# Shaping a minibinder against a sea urchin lipid-binding domain

A phenylalanine on a helix, flanked by another phenylalanine and a leucine, marked this site on a lipocalin/cytosolic fatty-acid binding domain-containing protein from Euechinoidea. The starting binder was a helical chain of 63 residues.

Target sequence: MASPDFVGTYLLAKSEKFDEFMCALGVNFFLRKMGNQVTPELTIANKGDHYTFTSVSTFKTTTLEFDVGKEFETTTPDGRKVKSTVCVEDGKLVQKESTIGSAGDGKDCTYIRELEGSNKDLKVTCLLKDIECIRLYKRTSPLS

Starting binder: EFLRMVKAIVSPNPKVRREAARIFRVIFGKKDPLEVALEYPEPREFLKDPENREKFLEAMREV

Here is the predicted structure of the unmutated complex.
């Protein structure tokens, strides 16, 4: 059957290799220290193939909108301009992202979002080169 | 980015103030918070306002 229902609110609870992931992207020391400390709350909503991601942290709120399968452009929190496409693969949201502009070789990222366990917590796998960063969000919204 | 942290430290929301001040301490340790903030142009300009400066100092004393 189609993808699981990602609709909900999730609070970041744990990160693995996130500093290493950011460092490989060239994120400066200050931004990495901030990134390692913030615990964003992510709200996912969708209607059909149209998705809205809203991320709220101590310092800012960001919103991302996209249609599954349709390339879009955005600016990452660390300031890179990127092109992304999100597809549904094996019940997961798979986002493939590439930096726009100069040869940003080695900075193409893949983000895989999947639901885990009976509580439908959110696991985000961030891939860059040979780095596998895991960010685990606990669901804070009711299941339905 | 650093200005966002300083503005969060003077936020009217006490949860935001405490978290921002905590993160400031993680980044800068026991350094004098005013001296650190004044090294940057944007926070310097923001803290020219005595009300902002006082709120900043008050929040940083609590962490």
């Amino acid at each position: 059957m189609a993808s699981p229902d990602f609709v909900g609110t999730y609070l970041l609870a744990k990160s693995e290799k996130f500093d290493e992931f950011m460092c490989a992207l060239g994120v400066n020391f200050f931004l990495r220290k901030m990134g390692n400390q913030v615990t964003p709350e992510l709200t996912i909503a969708n209607k059909g193939d149209h998705y809205t991601f809203t991320s709220v942290s101590t310092f800012k709120t960001t919103t991302l909108e996209f249609d599954v399968g349709k390339e879009f452009e955005t600016t990452t929190p660390d300031g890179r301009k990127v092109k992304s496409t999100v597809c549904v693969e094996d019940g997961k949201l798979v986002q493939k992202e590439s930096t726009i502009g100069s040869a940003g070789d080695g900075k193409d990222c893949t983000y895989i979002r999947e639901l885990e366990g009976s509580n439908k917590d959110l696991k985000v796998t961030c891939l860059l080169k040979d780095i596998e960063c895991i960010r685990l969000y606990k669901r804070t919204s009711p299941l339905s | 980015e650093f200005l966002r942290m300083v503005k969060a430290i003077v936020s009217p929301n006490p949860k935001v103030r405490r978290e921002a001040a905590r993160i400031f301490r993680v980044i800068f340790g026991k350094k004098d918070p005013l001296e650190v903030a004044l090294e940057y142009p944007e926070p310097r300009e923001f803290l020219k306002d005595p009300e902002n400066r006082e709120k900043f100092l008050e929040a940083m004393r609590e962490v």

All structures and outcomes here were predicted by computer, and none was tested experimentally. Each design was made from the best so far, called the parent, and compared with it. Substitutions always refer to the binder.

## The surface around target T58, Q37 and F30

The first design combined V16A and E19A on the binder's second helix, where E19 lay against target T58 and V16 grazed it. All told, the variant was predicted to bind more weakly. It had no reliable placement on the target; shortening both side chains may have left T58 poorly covered.

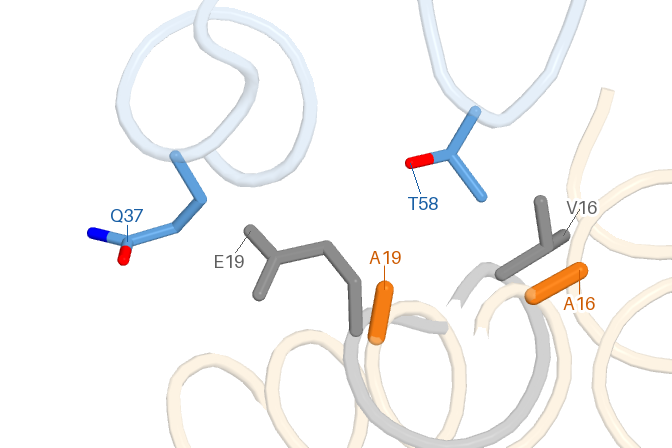
E19A and V16A near target Q37 and T58, with old side chains gray, new ones orange and target residues blue. Dashes in these pictures mark polar contacts in a single prediction; the text goes by what most predictions agree on, which may be fewer bonds.

E19V and R22F replaced the residue resting on target T58 and an arginine hydrogen-bonded to target Q37. The variant was a worse predicted binder than the parent, with an uncertain pose. Phenylalanine cannot supply the arginine's hydrogen bond, although E19V could equally have been responsible.

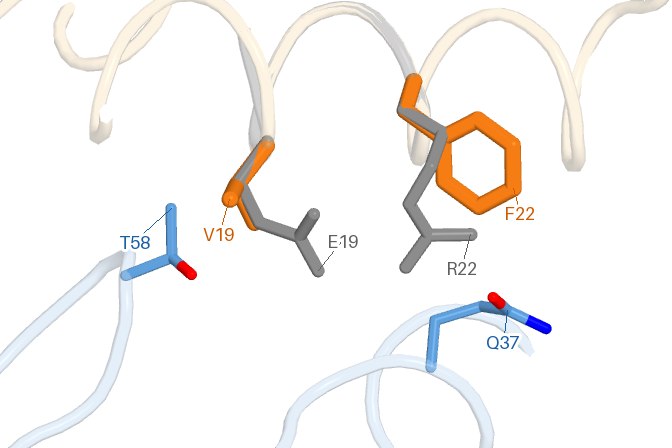
E19V and R22F near target Q37 and T58, with the variant laid onto the parent's pose.

F2L altered a residue that met target F30, while R22L replaced the partner of target Q37. The variant showed reduced binding in the model, and no dependable complex emerged. Losing the arginine's hydrogen bond was again a possible cause.

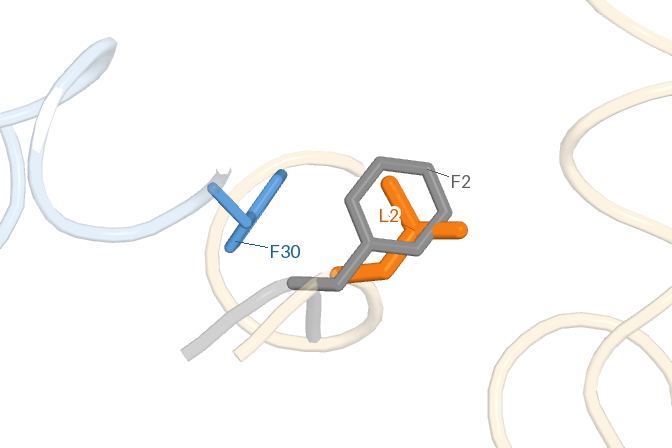
F2L beside target F30.

A20R and F28M changed an alanine that skimmed target T58 and F59 and a ring that leaned on target F30. Overall, computed binding weakened, and the pose was unresolved. Arginine may have been too large for the space, or methionine a poor replacement for ring-to-ring packing.

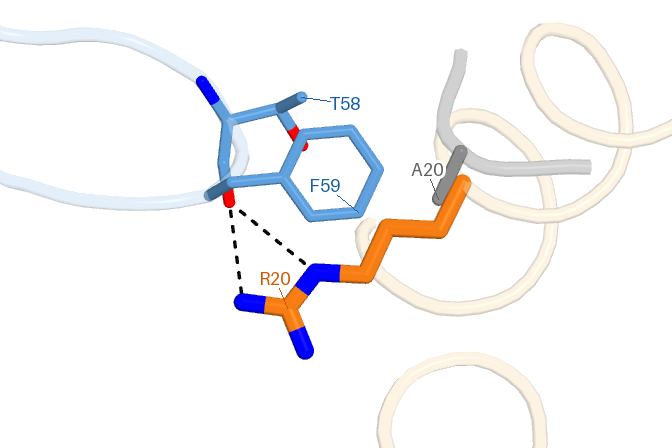
A20R beside target T58 and F59.

## The edges at target K60, K33 and F59

The next design carried R4N, V16L and I27P. Binder R4 touched the similarly charged target K60, V16 brushed target T58, and I27 packed against target F30 and K33. The variant was expected to bind less well than the parent and could not be placed confidently. Proline lacks a backbone NH and may have disrupted the second helix, outweighing any relief from charge repulsion.

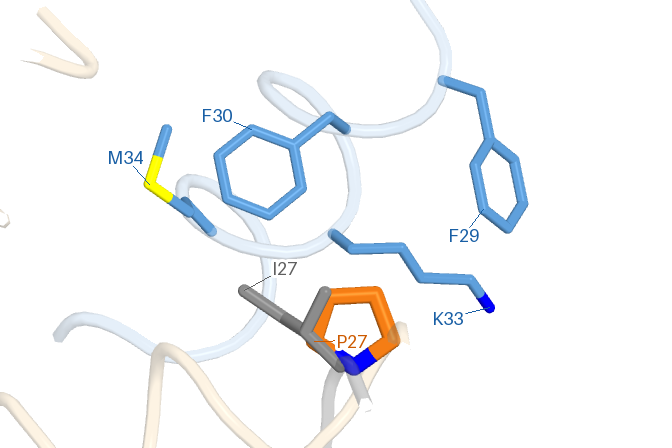
I27P beside target F29, F30, K33 and M34.

R4K and I27T revisited the residue beside target K60 and the isoleucine against target F30 and K33. The variant showed reduced predicted binding, again without a trustworthy pose. Lysine kept the positive charge, while threonine, like proline, plausibly offered too little hydrocarbon surface at position 27.

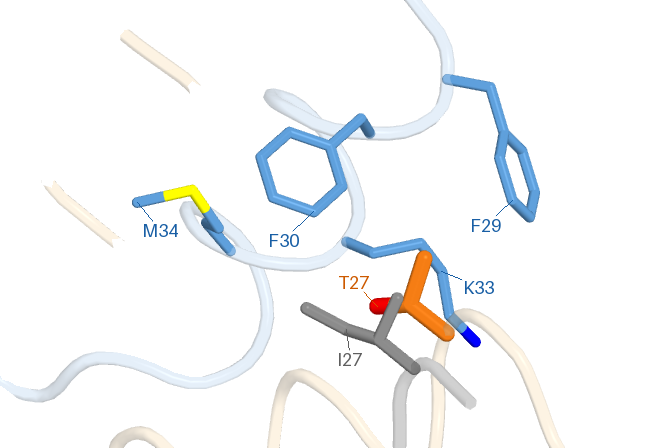
I27T beside target F29, F30, K33 and M34.

A8V and A20E replaced two alanines, the first resting on target F59 and the second just reaching target T58 and F59. On balance, modelled binding was weaker, and the pose remained in doubt. Valine might have crowded the ring, or glutamate might have been costly to bury beside it.

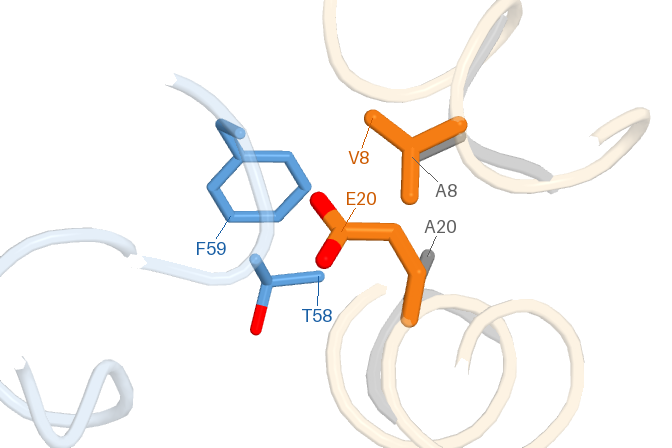
A20E and A8V near target T58 and F59, with the variant laid onto the parent's pose.

## The binder's N-terminus

E1A shortened a residue lying on target F30 and L31, and R22T replaced the hydrogen-bond donor to target Q37. The variant was a poorer predicted binder than the parent, with no convincing placement. Threonine was perhaps too short to reach the glutamine, but R22 was never changed alone.

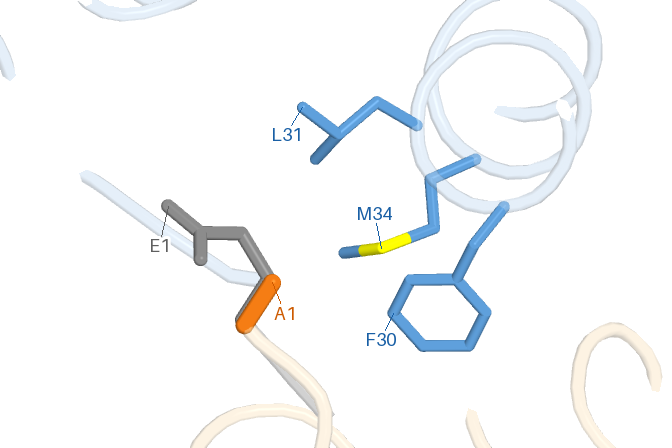
E1A near target F30, L31 and M34.

F2H changed a ring touching target F30, and K31R changed a loop residue with no persistent target contact. The variant showed improved predicted binding and became the parent. Binder H2 still met target F30, R31 made no steady contact, and R4 now reached target F59. Histidine's more polar ring may have suited the chain end, although credit could not be divided between the substitutions.

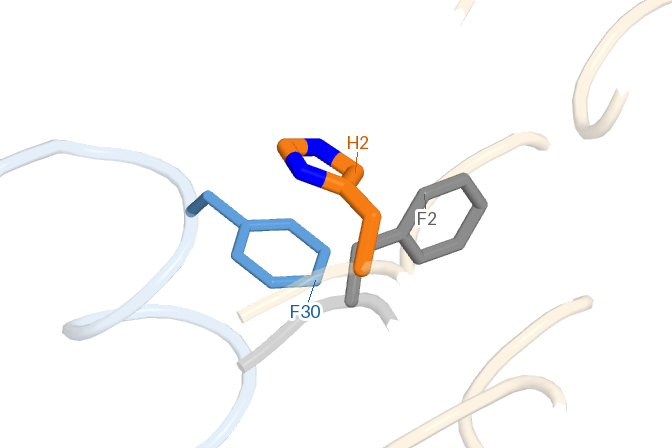
F2H beside target F30.

## Target F59 and the binder's later helices

A20V enlarged the alanine skimming target T58 and F59, while E42I changed a fourth-helix residue with no steady contact. All told, the variant was predicted to bind far more weakly. No reliable pose was available to explain why.

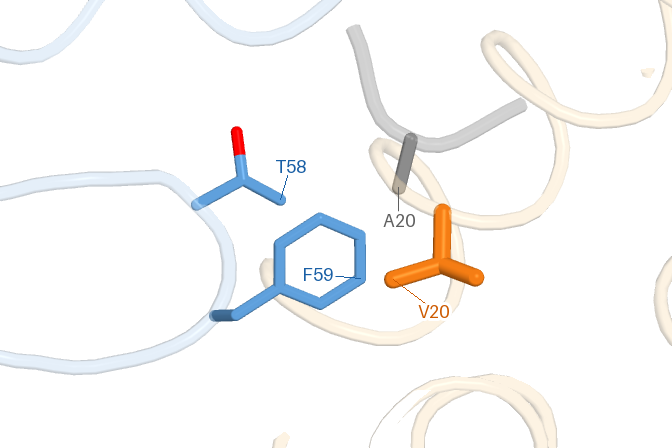
A20V beside target T58 and F59.

The following design combined A20V and E42I with V36A, at a third-helix position that also lacked steady target contact. It was a far better predicted binder than the parent, and all three substitutions were carried forward. The pose shifted: binder V20 packed against target F59, and I42 against target N28 and L31. Binder M5 moved from target F30 to L31, V6 gained target F30, and I23 gained target M34. Binder H2 left target F30, and R4 left target F59.

Only V36A distinguished this design from the preceding one, yet A36 made no steady target contact. The smaller residue may have let the helices settle so that the two new hydrophobic side chains could fit. Its effect without them was untested.

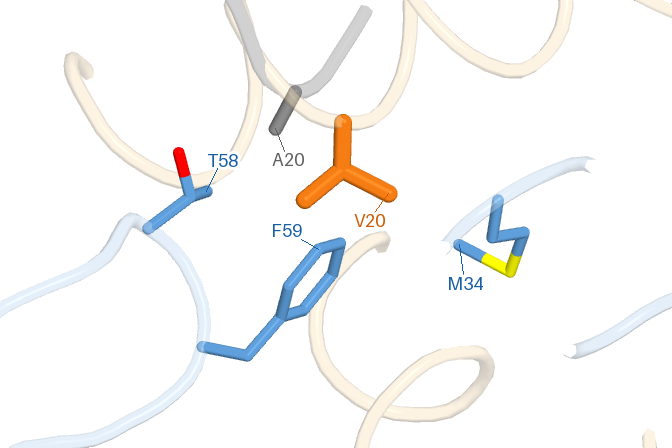
A20V near target M34, T58 and F59.

## The hydrophobic center at target F30 and M34

I23L changed a residue nestled among target M34, Q37 and F59, and F28W enlarged the ring against target F30. The variant showed greatly reduced predicted binding and had no credible pose. Leucine's different branching or tryptophan's bulk may have spoiled a close fit.

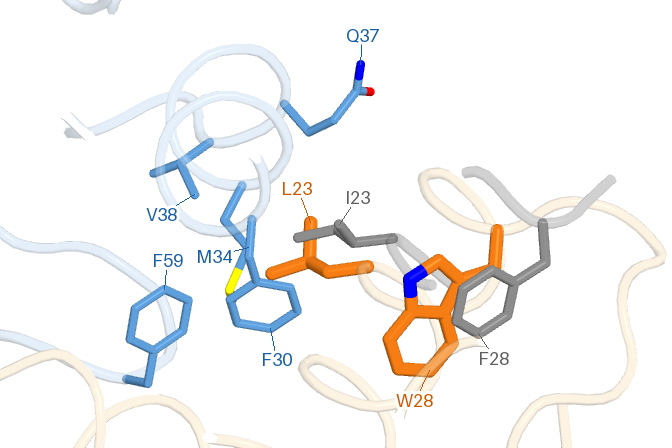
I23L and F28W near target F30, M34, Q37, V38 and F59.

F28L and P43L replaced two residues that both pressed on target F30. Overall, computed binding was much weaker. Binder L28 only grazed that ring, L43 kept contact with it, and I42 gained target F30 while losing N28. Poorer packing at position 28 was a plausible cause, as was losing the proline's backbone constraint.

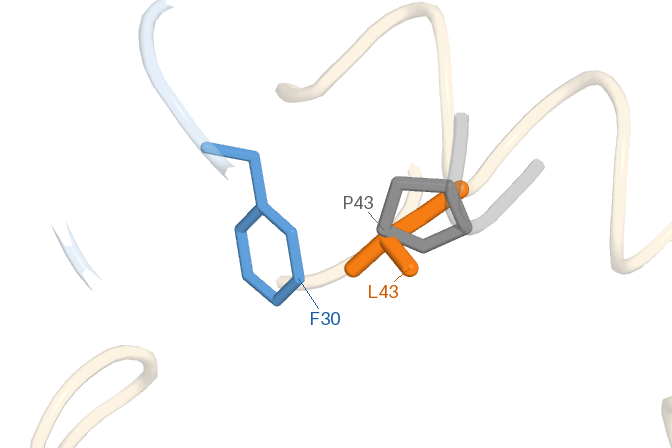
P43L beside target F30.

## The periphery and the surrounding packing

E1D and R18K preserved charge at two positions that had no steady target contact in the parent. The variant was a better predicted binder and became the new parent. Neither new residue made a steady contact, so the interface offered no explanation.

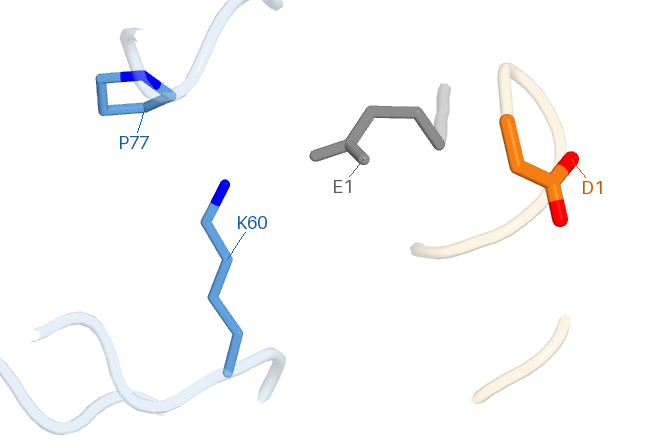
E1D with target K60 and P77.

I23L was next paired with P43W, changing the residue against target M34, Q37 and F59 and the proline against target F30. The variant showed sharply reduced binding in the model, with an unreliable pose. Both designs containing I23L had fared badly, suggesting a preference for isoleucine, but both had also introduced a bulky tryptophan.

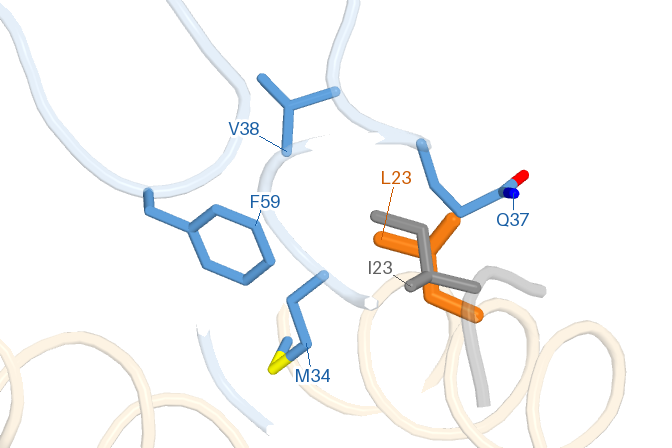
I23L near target M34, Q37, V38 and F59.

A8V, Y40L and I42L altered binder residues that lay, respectively, on target F59, on F29 and F30, and on N28 and L31. All told, the variant was predicted to bind far more weakly, and its placement was uncertain. Losing the tyrosine ring, reshaping position 42 or crowding target F59 could each have contributed.

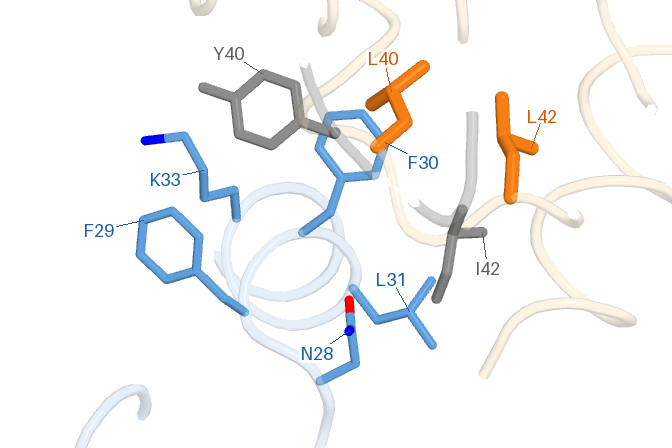
Y40L and I42L near target N28, F29, F30, L31 and K33, with the variant laid onto the parent's pose.

## What the target favored

The best design carried E1D, F2H, R18K, A20V, K31R, V36A and E42I. It was predicted to bind far better than the starting sequence, with a confidently modelled interface.

Final binder: DHLRMVKAIVSPNPKVRKEVARIFRVIFGKRDPLEAALEYPIPREFLKDPENREKFLEAMREV

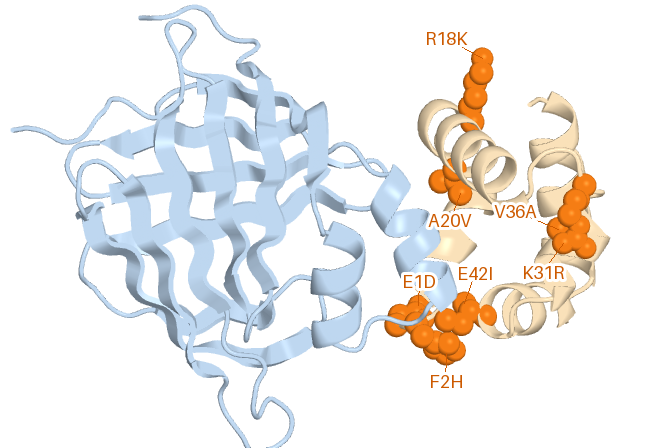
The final complex, with the target pale blue, the binder pale orange and side chains differing from the start as orange spheres.

The predictions favored a close hydrophobic fit around two target phenylalanines. Target F30 was surrounded by aromatic binder residues F24, F28 and Y40, together with nonpolar V6, I27 and P43. Target F59 was covered by binder M5, A8, V20 and I23, and target M34 was shared by M5, I23, F24 and I27. At the edges, binder I42 met target N28 and L31, E19 met T58, and V26 met Q37. Binder R22 was retained, although its hydrogen bond was not among the final contacts.

Since substitutions came in groups, these preferences remained inferences. The predictions favored alanine at binder position 8, isoleucine at 23 and 27, aromatic rings at 28 and 40, and proline at 43. Valine at 20 and isoleucine at 42 were favored only alongside alanine at 36. The changes to avoid were charged residues at 20, proline or threonine at 27, tryptophan beside target F30, and even seemingly mild hydrophobic swaps within the closely packed center.